Engineer: How does a minibinder grip an exposed strand, with backbone groups to pair and greasy side chains to cover, when charged residues surround it? Here the target is the uncharacterized Mycobacterium bovis protein Mb0899c.

Target sequence: WLLVRGHGPQQPEISAYSHGHLTRVGPYLYCNVVDLDDCQTPQAQGELPVSERYPVQLSVPEVISRAPWRLLQVYQDPANTTSTLFRPDTRLAVTIPTVDPQRGRLTGIVVQLLTLVVDHSGELRDVPHAEWSVRLIF

Starting binder: SNDEEEIERLAREMFDALRELAQALGAIKRGNSSQRRRLIRAARRAKRLMRQLAKKAGVALVFIPGFLEFYKYDVDVEELIEILRRV

Analyst: The binder's short strand pairs with target L116 and V118, while its helices cover the neighboring surface. All structures and binding changes here are computed, not measured. Changed residues always belong to the binder, and their contact partners to the target.

Engineer: What happens with L18Y, F63N and I81Y?

Analyst: L18 grazes target L124, F63 covers V33 through L36, T115 and V117, and I81 lies along L124 through D126. The variant ranks far worse, so the start remains the working design. No reliable pose emerges; lost nonpolar packing or crowding could be responsible.

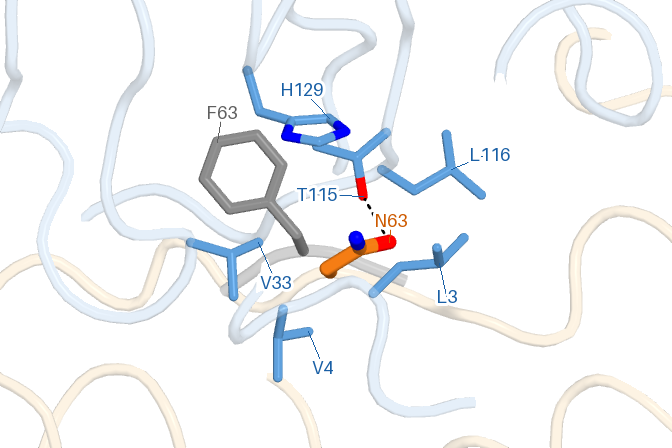
F63N, with the old binder overlaid on the new pose, and target V33, T115 and L116 (old side chain gray, new orange, target blue). The close-ups each come from a single predicted structure, whose polar contacts are dashed; the description keeps to bonds found in a majority of the models.

Engineer: And A60K, F63V and D74G?

Analyst: A60 brushes target V118, F63 covers that same patch, and D74 hydrogen-bonds and salt-bridges to R87. This is a predicted gain and becomes the working design. K60 forms a salt bridge with target D37, V63 touches V34 and L36, and G74 has no lasting contact. The new charge pair or valine's preference for strands may help.

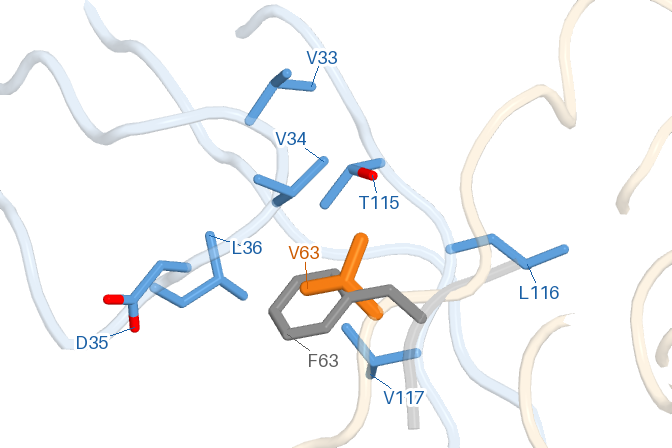
F63V beside target V34 and L36.

Engineer: What about M14V, V63I and F70M?

Analyst: M14 skims target L124, V63 meets V34 and L36, and F70 skims L116. Predicted binding is essentially unchanged, so nothing carries forward. I63 adds target D35, V14 grazes V118 and M70 loses contact. Isoleucine seems a tolerable substitute for valine.

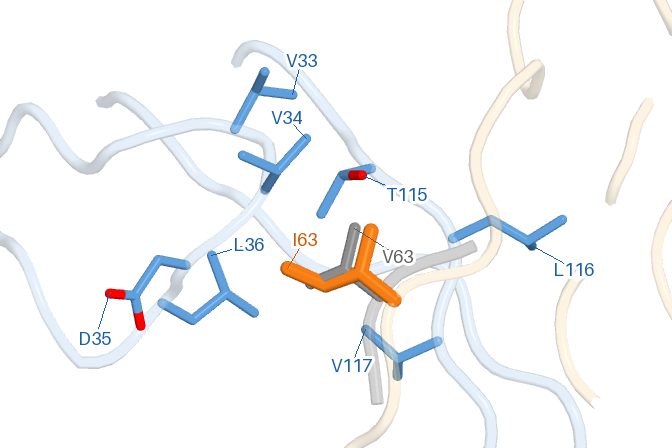
V63I beside target V34, D35 and L36.

Engineer: How do M50A, F67R and L68A fare?

Analyst: M50 contacts target V118 and L124, F67 covers P68 and L114 through L116, and L68 meets A67. The variant ranks about level and is set aside. A50 retains target V118 and A68 grazes P68. R67 keeps phenylalanine's partners and adds a salt bridge to D126, perhaps offsetting lost packing.

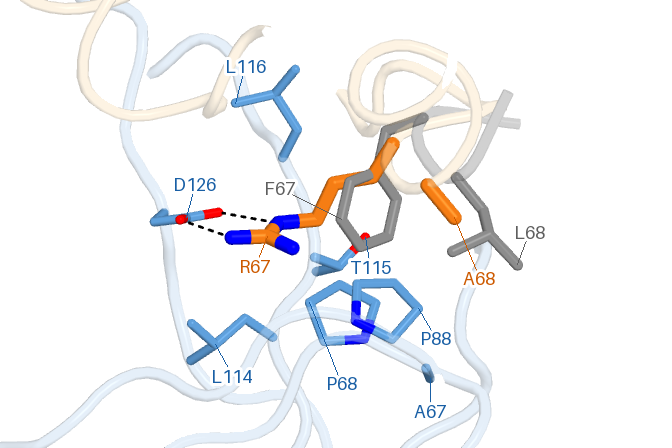
F67R and L68A with target P68, L116 and D126.

Engineer: Suppose the changes are I40R, F67T and L68E?

Analyst: I40 has no stable partner, while F67 and L68 sit as just described. Again the ranking hardly moves, and the working design stays. R40 remains unengaged, T67 keeps only target L116, and E68 meets P68. An aromatic ring at 67 appears dispensable.

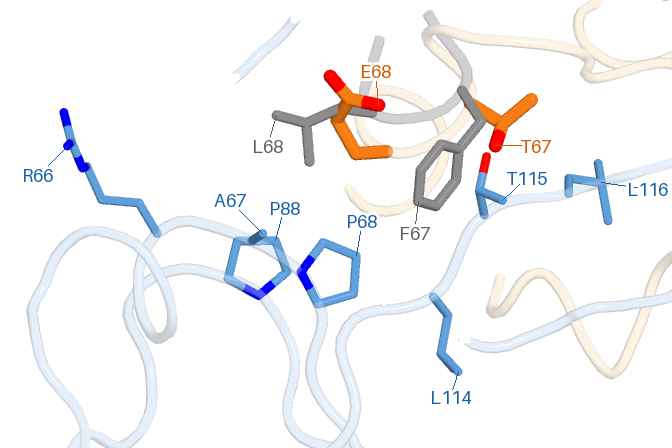
F67T and L68E with target A67, P68 and L116.

Engineer: What of A54G, V59K and V63L?

Analyst: A54 and V59 lightly touch the target's H120 loop, and V63 rests against V34 and L36. This probably impairs predicted binding and is not kept. G54 and K59 make only glancing contacts, while L63 switches to target T115. Leucine may fit the strand less well, or glycine may loosen its helix.

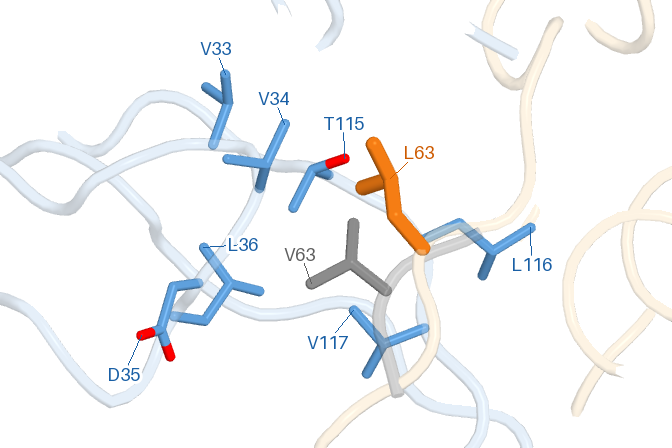
V63L with target V34, L36 and T115.

Engineer: And M50A, L61R and F67I?

Analyst: M50 touches target V118 and L124, L61 meets V117 and D119, and F67 spans P68 and L114 through L116. The variant outperforms in silico and becomes the working design. A50 keeps target V118, I67 keeps all but L116, and R61 adds L36. Arginine's reach from the loop may help, though no change is isolated.

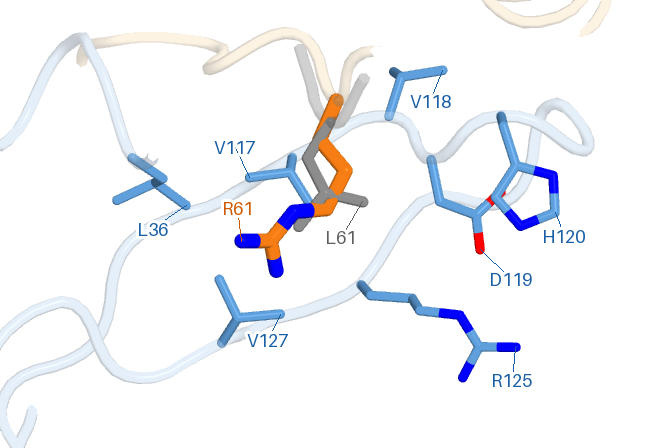
L61R among target L36, V117 and D119.

Engineer: What do L18Y, V62W and D76Q do?

Analyst: L18 contacts target L124, V62 pairs its backbone with V118, and D76 salt-bridges R87. They are predicted to weaken binding and are dropped. Y18 adds target V118 and a hydrogen bond to G122's backbone, W62 stays paired, and Q76 hydrogen-bonds to R87. Losing the charge pair may outweigh those additions.

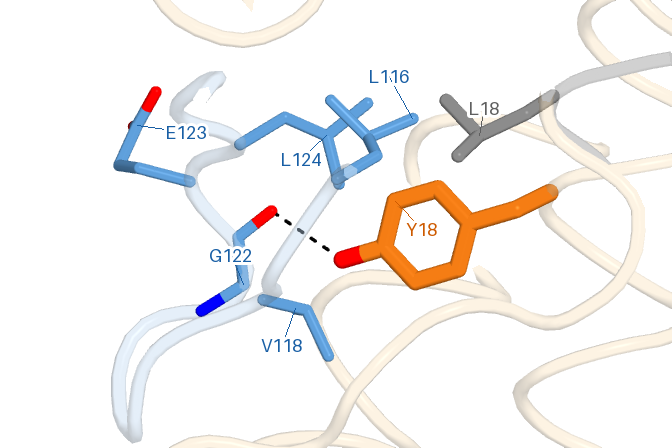
L18Y near target V118, G122 and L124.

Engineer: How about K60Y, V62L and D76Q?

Analyst: K60 now only brushes target D37 and V118; V62 and D76 hold V118 and R87. The predicted loss is large, and the working design stands. The pose shifts: binder R61 takes over pairing with target V118, L62 moves onto the V34 patch, Y60 hydrogen-bonds to H120, and Q76 scarcely reaches R87. A slipped strand register is a plausible cause.

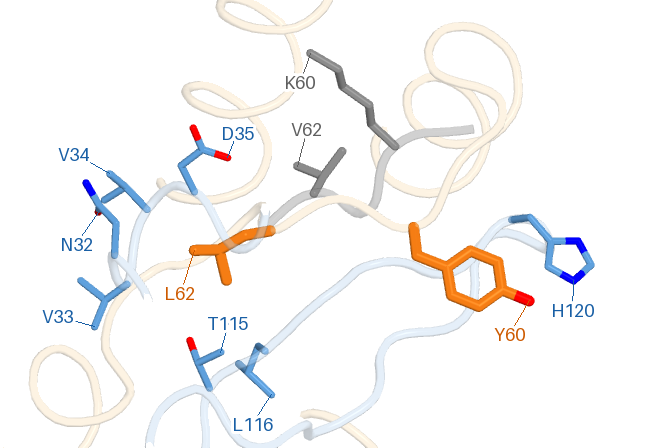
V62L and K60Y with target V34, T115 and H120.

Engineer: And S1N, V59G and F70L?

Analyst: S1 has no steady partner, V59 skims target H120, and F70 leans on L116. The result is a computed tie, and nothing is adopted. N1 stays free, G59 still skims H120, and L70 only grazes L116, suggesting these side chains contribute little.

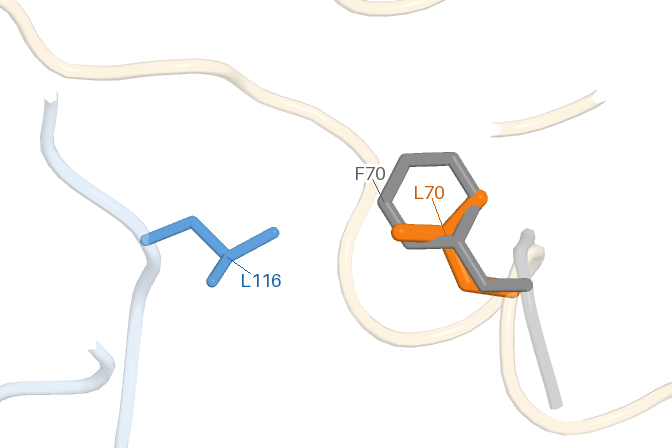
F70L beside target L116.

Engineer: What follows from R61H, V62I and D76N?

Analyst: R61 spans target L36, V117 and D119, V62 pairs with V118, and D76 engages R87. This variant ranks worse and is discarded. I62 stays paired, but H61 trades target L36 for H120, and N76 leaves R87 for L85. Either lost contact could matter.

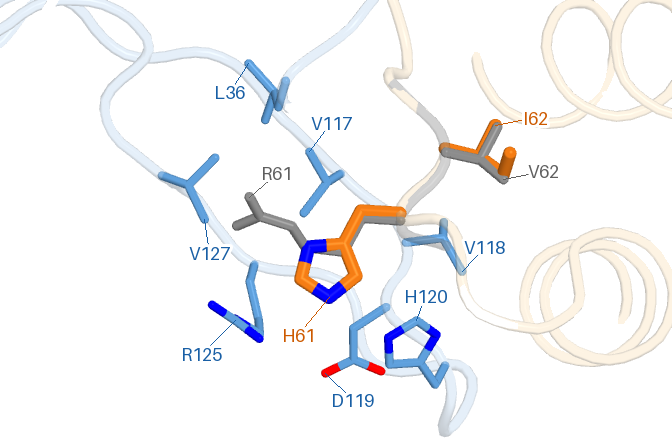
R61H and V62I with target L36, V118 and H120.

Engineer: What about V62S, I64V and D76Q?

Analyst: V62 and I64 pair with the backbone of target V118 and L116, and D76 salt-bridges R87. The variant underperforms badly in silico, leaving the working design in place. S62 now pairs with target V34, V64 hydrogen-bonds to T115, and Q76 hardly meets R87. Disrupted strand pairing likely contributes.

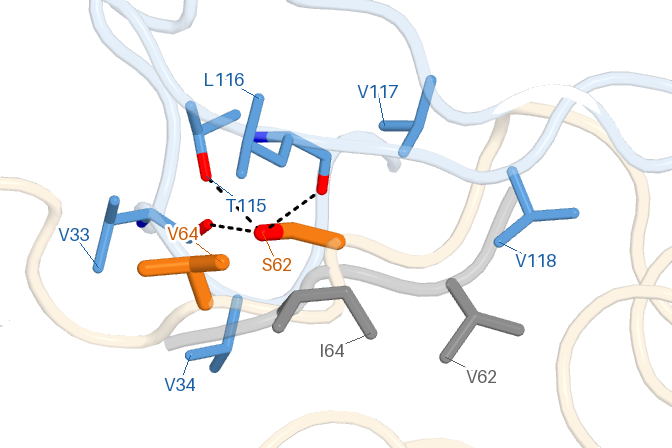
V62S and I64V with target V34, T115, L116 and V118.

Engineer: And R61P, V63P and I67P?

Analyst: R61 contacts target L36, V117 and D119, V63 meets V34 and L36, and I67 meets P68, L114 and T115. These changes are predicted to impair binding severely and are not kept. No dependable pose results. Proline restricts the backbone and lacks an amide hydrogen, so it probably distorts the strand and adjoining helix.

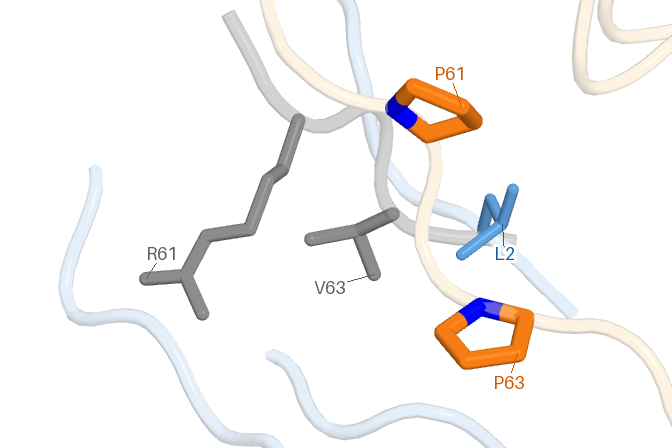
V63P and R61P, with the old binder overlaid on the new pose, and target L2.

Engineer: How do L68E, F70L and L84V compare?

Analyst: All sit in helices: L68 touches target A67, P68 and P88, F70 touches L116, and L84 touches L124. The variant ranks better and becomes the working design. E68 keeps target P88, while L70 and V84 only brush their partners. Binder I67 and I81 gain target L116, and binder M14 gains L124, so the helices may settle more favorably. Neither L68E nor F70L brought a gain in its earlier combination.

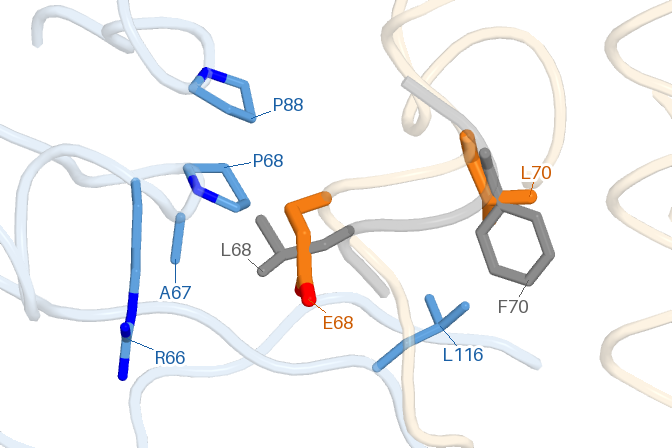
L68E and F70L with target P68, P88 and L116.

Engineer: What happens with R61D, I64Y and Y71L?

Analyst: R61 now hydrogen-bonds to target L36's backbone, I64 covers L116 and V118, and Y71 contacts P68, R87 and P88. A large predicted loss excludes this variant. D61 loses target L36, L71 loses R87, and Y64 stays paired while reaching W1. Repulsion from target D119, extra bulk on the strand or the missing ring at 71 could contribute.

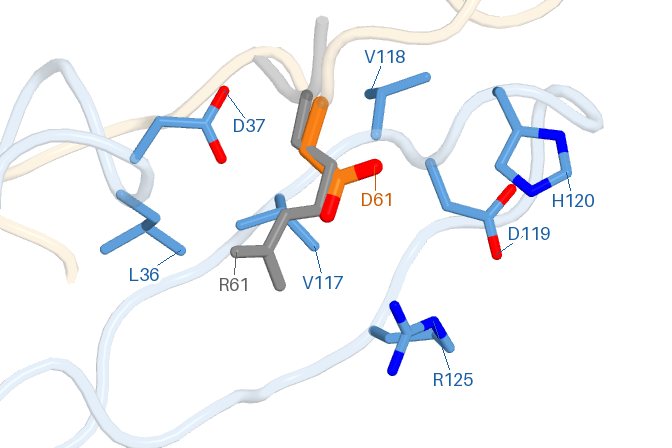
R61D near target L36, D37 and D119.

Engineer: And G58T, R61M and I64V?

Analyst: G58 skims target H120, with R61 and I64 placed as before. Predicted binding holds steady, as does the working design. T58 still skims H120, M61 keeps the packing without the hydrogen bond, and V64 stays paired but loses V118. Positive charge at 61 therefore seems optional.

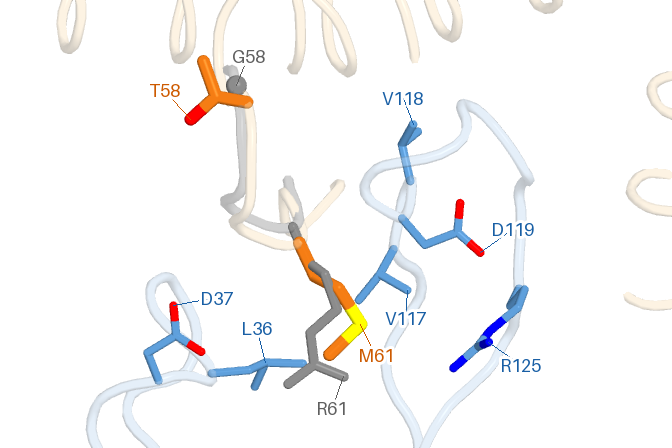
R61M and G58T with target L36, V117 and D119.

Engineer: What of M14K, A54L and V63M?

Analyst: M14 contacts target L124, A54 grazes V118 through G122, and V63 meets V33, V34 and L36. The variant ranks far worse and is dropped. Without a trustworthy pose, contacts cannot explain it, though a buried charge or crowding is plausible.

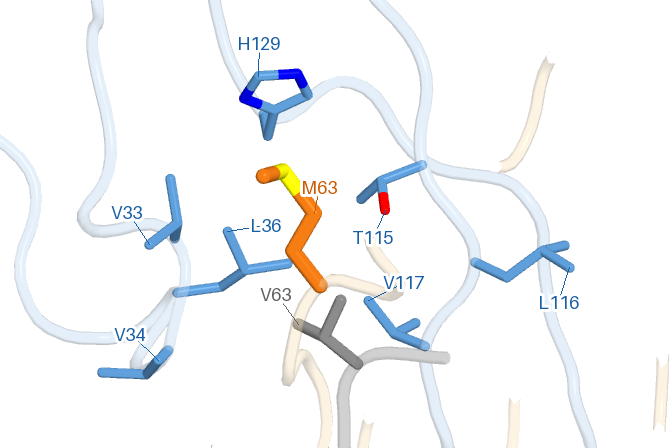
V63M with target V33, V34 and L36.

Engineer: How about M14I, I67R and D76E?

Analyst: M14 meets target L124, I67 covers P68, T115 and L116, and D76 salt-bridges R87. This is a predicted loss and is not adopted. I14 only grazes its neighbors, R67 leaves target P68 and bridges to D126, and E76 retains the R87 bridge. Since arginine at 67 is tolerated in another combination, poorer fit at 14 or 76 may matter.

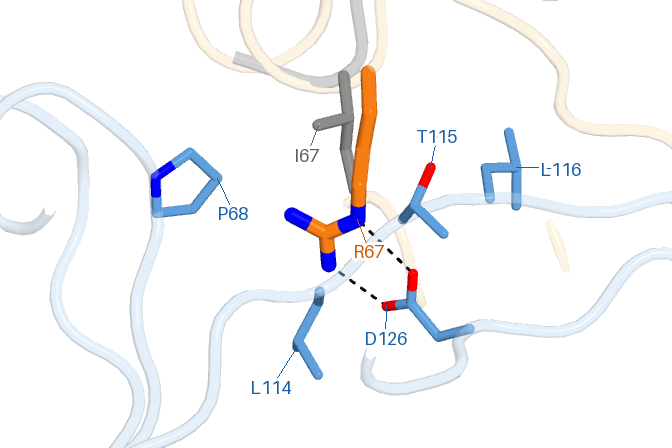
I67R with target P68, L116 and D126.

Engineer: Which design comes out best?

Analyst: The one carrying M50A, A60K, L61R, F63V, F67I, L68E, F70L, D74G and L84V. It ranks far better than the start, with a confidently predicted interface.

Its sequence: SNDEEEIERLAREMFDALRELAQALGAIKRGNSSQRRRLIRAARRAKRLARQLAKKAGVKRVVIPGIEELYKYGVDVEELIEIVRRV

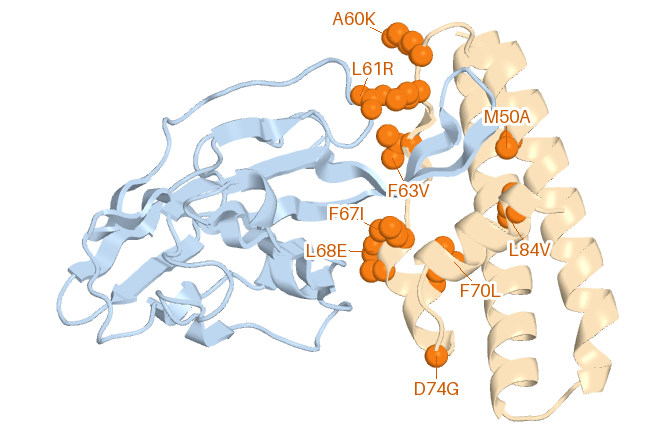
The final complex, target pale blue and binder pale orange, with side chains that differ from the start as orange spheres.

Engineer: So what does this target want from a binder?

Analyst: Because changes come in groups, individual preferences are inferences. The predictions favor a strand held in register, with binder V62 and I64 pairing to target V118 and L116. Position 63 suits valine or isoleucine against target V34 and L36, and 61 suits a long side chain, arginine or methionine, across L36, V117 and D119.

Around the strand, they favor nonpolar binder M14, L18 and I81 over target L124, A50 and L53 against V118, and I67 and Y71 against P68, although 67 tolerates variety. Binder D76 and E78 supply acidic partners for target R87 and R70. Every variant replacing D76 ranks worse, though most also replace V62.

The predictions argue against prolines in or near the strand, an acid at 61, and added bulk at 54 or 64. An extra salt bridge is no assurance of a predicted gain, so the priority is to preserve the backbone pairing and the nonpolar packing around it.